# Mutating a nanobody against a Dyadobacter LytTr domain protein

The target was a LytTr DNA-binding domain-containing protein from Dyadobacter.

Target sequence: MHPKTSSFARMIDISKKIPLRNKGKLEYLPIENVEHIEAARNYSIIHALNGTNWVSSKTLQAFDDLLNPSSQFLRLHRSYLVNLSLIVDCFYENDSFVVLLRNQKKIRVARRHIKRVRSTVMNVNCT

Starting nanobody, numbered sequentially along the chain: QVQLVESGGGLVQPGGSLRLSCAASGFTFSDYHMYWVRQAPGKGPEWLSHMWAFKGLTKYTDSVKGRFTISRDNAKNTLYLQMNSLKPDDTAVYYCVANDPRNPDIYYWGQGTQVTVSS

The predicted pose of the binder on its target:
Amino acid sequence: MHPKTSSFARMIDISKKIPLRNKGKLEYLPIENVEHIEAARNYSIIHALNGTNWVSSKTLQAFDDLLNPSSQFLRLHRSYLVNLSLIVDCFYENDSFVVLLRNQKKIRVARRHIKRVRSTVMNVNCT
Amino acid sequence: QVQLVESGGGLVQPGGSLRLSCAASGFTFSDYHMYWVRQAPGKGPEWLSHMWAFKGLTKYTDSVKGRFTISRDNAKNTLYLQMNSLKPDDTAVYYCVANDPRNPDIYYWGQGTQVTVSS
Repeated sequence: MHPKTSSFARMIDISKKIPLRNKGKLEYLPIENVEHIEAARNYSIIHALNGTNWVSSKTLQAFDDLLNPSSQFLRLHRSYLVNLSLIVDCFYENDSFVVLLRNQKKIRVARRHIKRVRSTVMNVNCT
Repeated sequence: QVQLVESGGGLVQPGGSLRLSCAASGFTFSDYHMYWVRQAPGKGPEWLSHMWAFKGLTKYTDSVKGRFTISRDNAKNTLYLQMNSLKPDDTAVYYCVANDPRNPDIYYWGQGTQVTVSS
């Protein structure tokens, strides 16, 4: 029987991880546990599904490039990169196209991204 | 209390197929990351397939990609592994594993089901 709990057992072969610093300590966050990443001036804020946050000196574009091959994240606009698994719907509200997340948060989609975002969300929701 | 119970293992000839099931209880099934892991005698665990919480986006290790398919039925709280084109190297105990992204250090393991691929 494998143990029920192990911090060292969080290393799994099929999961990409983001190296992040927390008060000088190097931590690794599996990408499946990323909720969203937002731009904050010259920094990015990485939000985990458990509510933990990290501040990174890497730009949002750097994270987009890192995570884009996984096809599990979606760039909504210059300030937001979102875990596709959390999107429950997308629709027009007033003149804005928005994405609705499981936690009821709505995020505006930049006009240039609307076609791609709508197509991607529709493909995932068809299951 | 989290419980995971695998079934569907057995003896099968090379080239055959099996479908494994994992009945889950004690947690909100769609909110957990789900995995299939196998362990052959004398070897370390191999994490085969991953279904992300919520929307169920999937990933596979290269050794099973194209042959194995992970799926789930949230209404039945059941995870599946469809295994096709089975090879003797697929002989192992297969485990269902669950991880709550809100408590990411904790992994829950089933007791496993034996798969034997042999003439």

All structures and binding changes described here were predicted by computation rather than measured.

## Step 1: Y107L

Tyr107, in the binder's CDR3, only brushed the target's Pro3, Lys4, Thr5, Ala9 and Arg10. Under Y107L, predicted binding was severely impaired relative to the starting design, which remained the incumbent.

The variant could not be placed reliably on the target. An aromatic ring here may support the loop, but such light contacts did not explain so large a loss.

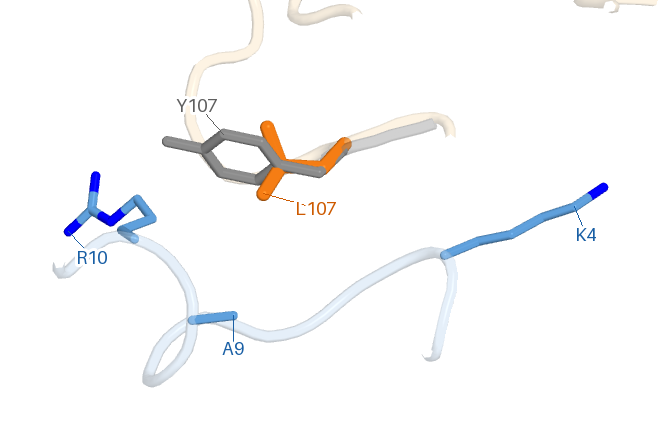
Y107L laid onto the earlier design's pose, with the old side chain in gray, the new one in orange and target Lys4, Ala9 and Arg10 in blue. Throughout, dashed lines are the polar contacts of just the one model drawn; only those that persist from model to model count as bonds in the text.

## Step 2: R102L

The binder's Arg102, also in CDR3, grazed target Leu49 and Asn50. R102L yielded a binder predicted to grip the target far more firmly, and it became the incumbent.

Leu102 settled against target Asn50. A compact hydrophobic side chain probably suited this uncharged patch better than a long, flexible cation with no salt bridge to the target.

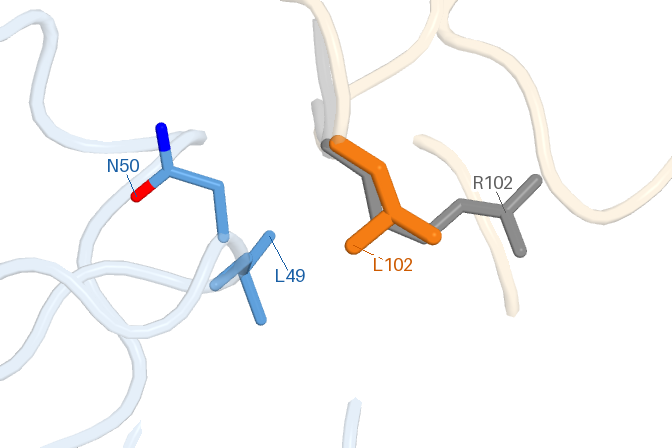
R102L beside target Leu49 and Asn50.

## Step 3: W52Y

Trp52 in the binder's CDR2 lay against target Ile31, Glu32, Gln72 and Asn83. Where W52Y was made, predicted affinity fell steeply, so tryptophan stayed.

No dependable bound arrangement emerged. Tyrosine is still aromatic, but its single ring may have been too small to span the surface that the indole covered.

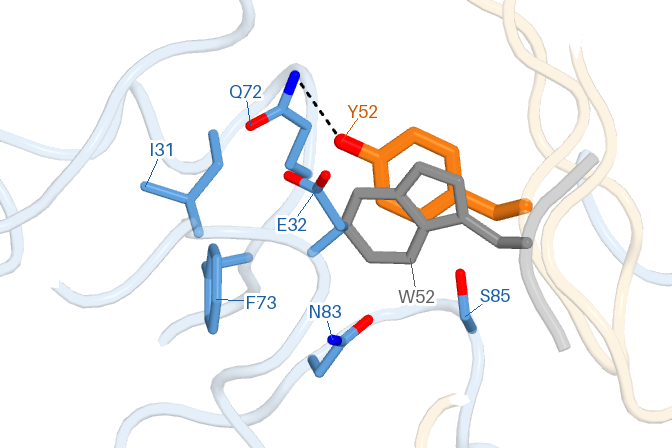
W52Y among target Ile31, Glu32, Gln72, Phe73, Asn83 and Ser85.

## Step 4: P101A

The binder's Pro101, in CDR3, rested on target Leu49. With P101A installed, the design was modelled as an inferior binder, and the mutation was dropped.

Ala101 only skimmed target Asn33 and Leu49. Binder Leu102 picked up packing on Leu49, while binder His50 lost its contact with target Glu32. The proline ring likely supplied both a nonpolar surface and a restraint on the loop's shape.

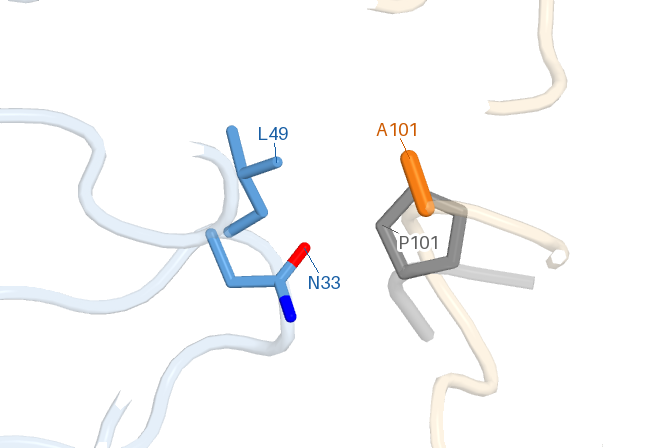
P101A near target Asn33 and Leu49.

## Step 5: F54L

Phe54 in the binder's CDR2 contacted target Leu49, Ser85, Leu86 and Arg102. The complex bearing F54L was predicted to be much looser than the incumbent's, and phenylalanine was kept.

The variant's placement was too uncertain to assign contacts. Hydrophobicity alone was apparently insufficient, perhaps because a branched side chain lacks the reach and flat face of the ring.

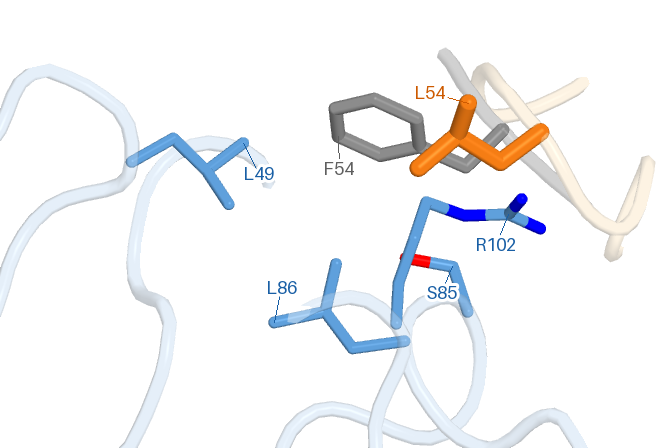
F54L with target Leu49, Ser85, Leu86 and Arg102.

## Step 6: H50M

The binder's His50, in CDR2, sat against target Ile14 and Glu32. Set against the incumbent, H50M was stronger in predicted binding, and R102L/H50M was carried forward.

Met50 touched the same two residues, so no new partner explained the gain. Flexible, nonpolar methionine may simply have fitted more closely around Ile14 and the aliphatic part of Glu32.

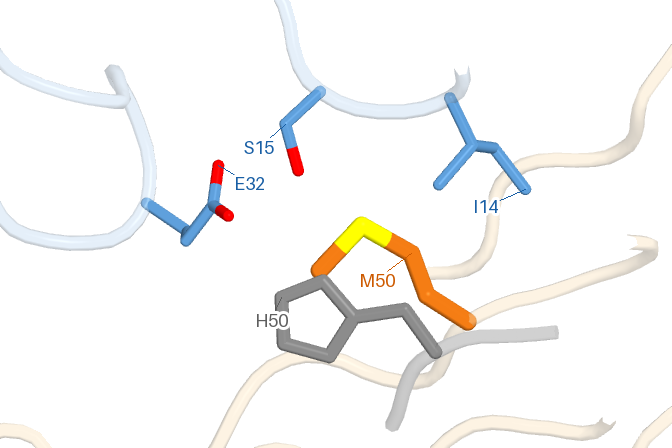
H50M alongside target Ile14, Ser15 and Glu32.

## Step 7: H33Y

His33 in the binder's CDR1 leaned on target Glu32 and made hydrogen bonds to that residue's backbone and to target Asn33. Computed binding under H33Y was greatly impaired, and the incumbent stood.

The prediction gave no trustworthy pose. Tyrosine is longer than histidine and lacks its two ring nitrogens, so it probably could not reproduce those hydrogen bonds in the same space.

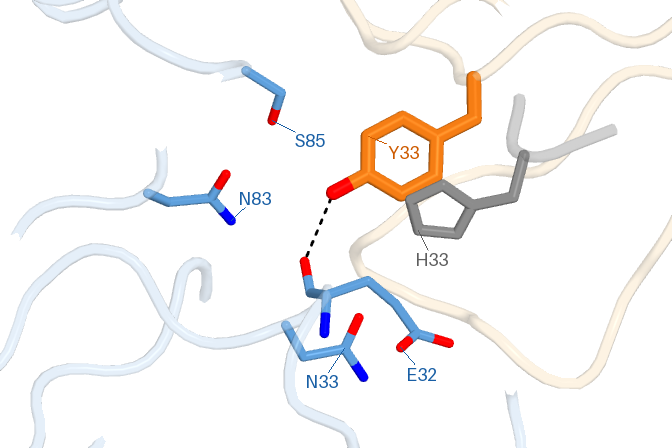
H33Y with target Glu32, Asn33, Asn83 and Ser85.

## Step 8: D105E

The binder's Asp105, in CDR3, made only glancing contact with target Thr5. D105E gave a binder expected to hold the target about as firmly as the incumbent, and it was not adopted.

Glu105 found no consistent partner on the target. Lengthening a peripheral side chain while keeping its charge presumably changed little at the interface.

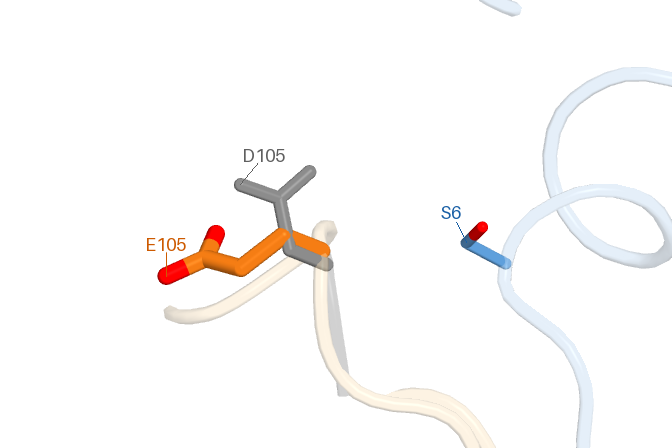
D105E shown with target Ser6.

## Step 9: W52Y in the Met50 background

W52Y was tried again, now in a binder whose Trp52 touched target Phe73 as well as Ile31, Glu32, Gln72 and Asn83. Modelled affinity dropped sharply, leaving the incumbent in place.

Tyr52 contacted target Glu32, Gln72 and Ser85 but no longer Ile31, Phe73 or Asn83, and binder Leu57 came away from Ser85. Losing the hydrophobic partners Ile31 and Phe73 supported the idea that the smaller ring underfilled this site.

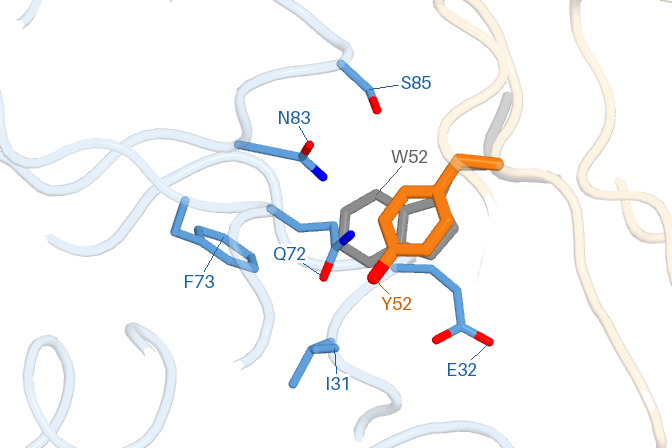
W52Y surrounded by target Ile31, Glu32, Gln72, Phe73, Asn83 and Ser85.

## Step 10: K55G

Lys55 in the binder's CDR2 ran along target Ser85 and Val124 and hydrogen-bonded to Asn125. With K55G installed, the design was predicted to be a roughly equivalent binder, and lysine was retained.

Gly55 had no stable contact with the target. Binder Trp52 lost target Asn83 and binder Leu57 lost target Ser85, while binder Pro104 gained packing on target Asn50. Either that gain offset the losses, or the lysine's contacts were worth little, as often happens when a flexible side chain must be fixed in place.

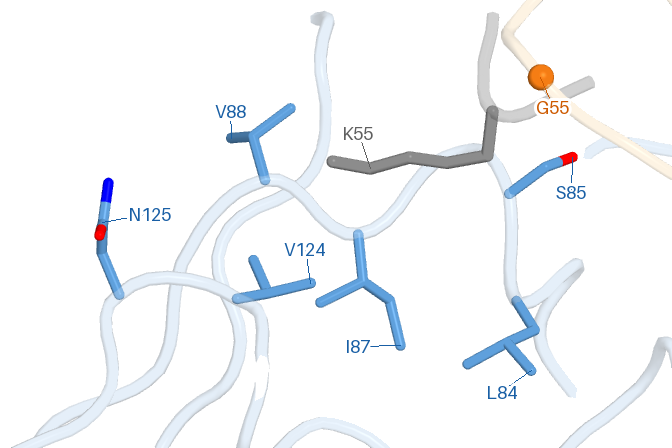
K55G with target Leu84, Ser85, Ile87, Val88, Val124 and Asn125.

## Step 11: L57F

The binder's Leu57, in CDR2, touched target Gln72 and Ser85. The complex bearing L57F was computed to be tighter, making R102L/H50M/L57F the incumbent.

Phe57 kept both partners and also reached target Leu84 and Val124. Elsewhere, binder Lys55 gained a hydrogen bond to the backbone of target Ile87, binder Pro104 met target Asn50, and binder Trp52 lost target Asn83. The larger ring probably helped by covering more hydrophobic surface, though the neighbouring shifts may have contributed.

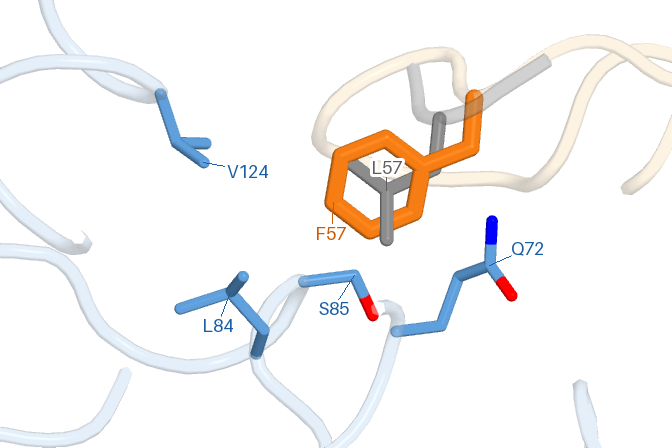
L57F next to target Gln72, Leu84, Ser85 and Val124.

## Step 12: I106V

Ile106 in the binder's CDR3 had no persistent contact with the target. Against the incumbent, I106V was about equivalent in predicted binding and was set aside.

Val106 did not engage the target either. Removing one carbon while keeping a branched, nonpolar side chain likely left the loop much as it was.

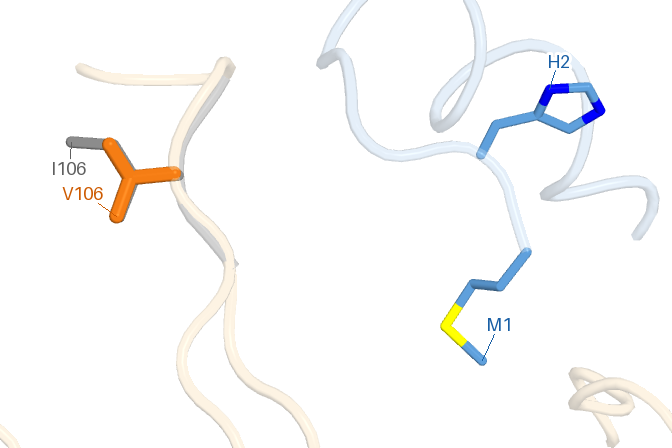
I106V shown with target Met1 and His2.

## Step 13: W52F

In this incumbent, the binder's Trp52 pressed on target Ile31, Glu32 and Gln72. Under W52F, predicted binding was heavily impaired, and the mutation was discarded.

Phe52 kept Glu32 and Gln72 but lost Ile31. Binder Tyr35 gained a hydrogen bond to target Glu32 and binder Tyr107 met target Ala9, without making up the difference. Since phenylalanine has no hydroxyl, the problem it shared with tyrosine was probably the loss of the larger indole.

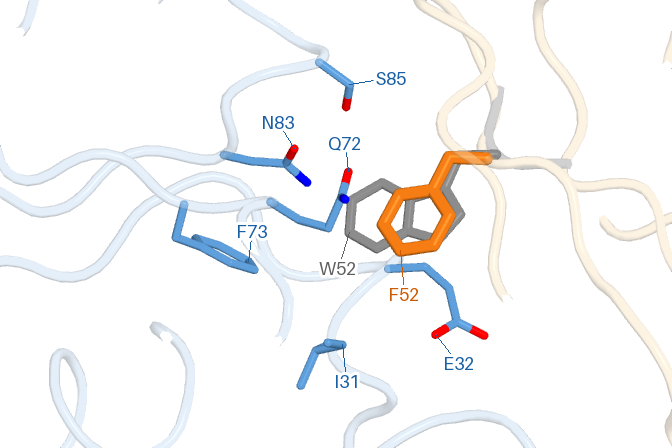
W52F among target Ile31, Glu32, Gln72, Phe73, Asn83 and Ser85.

## Step 14: Y107F

By this point, Tyr107 in the binder's CDR3 rested on target Ile12. Y107F yielded a binder predicted to grip about as firmly as the incumbent, so tyrosine remained.

Phe107 contacted target Phe8 as well as Ile12. The hydroxyl seemed dispensable, and the contrast with Y107L suggested that the ring mattered, although the two mutations were made in different backgrounds.

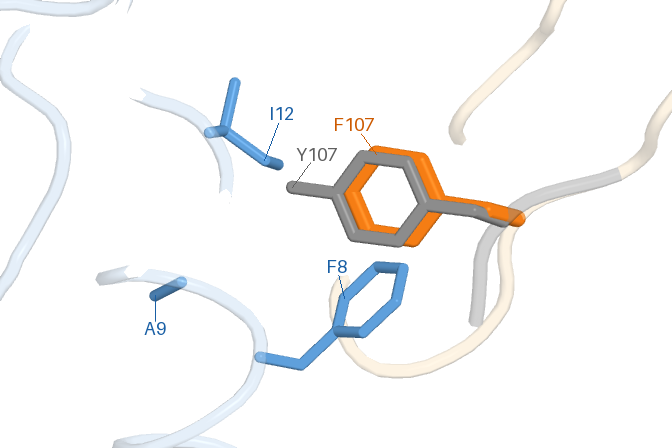
Y107F near target Phe8, Ala9 and Ile12.

## Step 15: W52R

W52R put a positive charge in the binder's CDR2 where Trp52 met target Ile31, Glu32 and Gln72. Expected affinity fell far below that of the incumbent, which was kept.

Arg52 lay against target Glu32 without forming a salt bridge, hydrogen-bonded to the backbone of target Ser71, and lost Ile31 and Gln72. Binder Tyr35 and Lys59 gained hydrogen bonds to target Glu32 and the Ile14 backbone, respectively. These polar contacts apparently could not replace the broad packing of tryptophan.

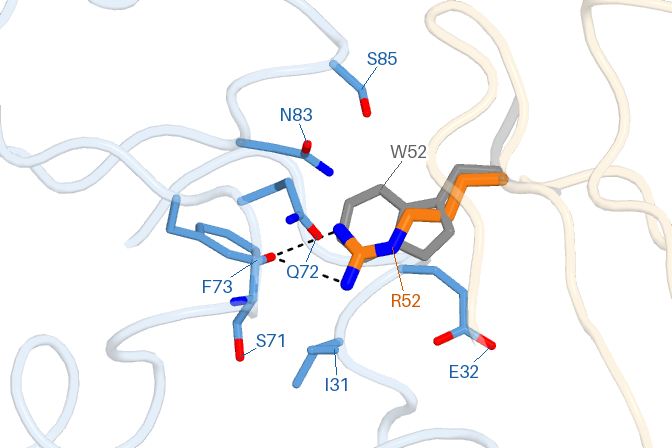
W52R with target Ile31, Glu32, Ser71, Gln72, Phe73, Asn83 and Ser85.

## The R102L/H50M/L57F design

The best design overall carried R102L/H50M/L57F. Its interface was modelled with confidence, and its predicted binding was far stronger than that of the starting nanobody.

Final sequence: QVQLVESGGGLVQPGGSLRLSCAASGFTFSDYHMYWVRQAPGKGPEWLSMMWAFKGFTKYTDSVKGRFTISRDNAKNTLYLQMNSLKPDDTAVYYCVANDPLNPDIYYWGQGTQVTVSS

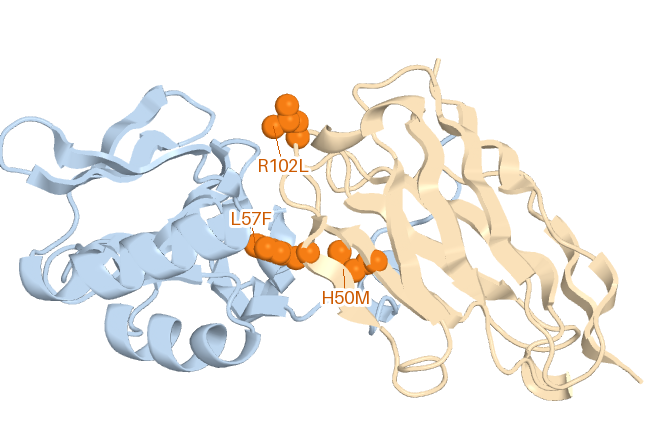
The whole final complex, with the target in pale blue, the binder in pale orange and the R102L/H50M/L57F side chains as orange spheres.

## What this target wants from a binder

The predictions favored an aromatic core in CDR2: Trp52 on target Ile31, Glu32 and Gln72, Phe54 on target Ser85, Leu86 and Arg102, and Phe57 extending to target Leu84 and Val124. Beside that core, they preferred binder Met50 against target Ile14 and Glu32, and binder His33 for its hydrogen bonds to target Glu32 and Asn33.

In CDR3, they favored Pro101 against target Leu49, an aromatic ring at binder position 107, and leucine over arginine at 102. Leu102 was not among the final design's steady contacts, so its benefit may have come partly from removing arginine or reshaping the loop. The mutations tried at binder positions 55, 105 and 106 made little predicted difference.

The predictions argued against replacing Trp52 with a smaller ring or arginine, trading the rings at 54 or 107 for leucine, enlarging His33 to tyrosine, and reducing Pro101 to alanine. On the whole, they rewarded well-fitted nonpolar packing around an intact Trp52, Phe54 and His33.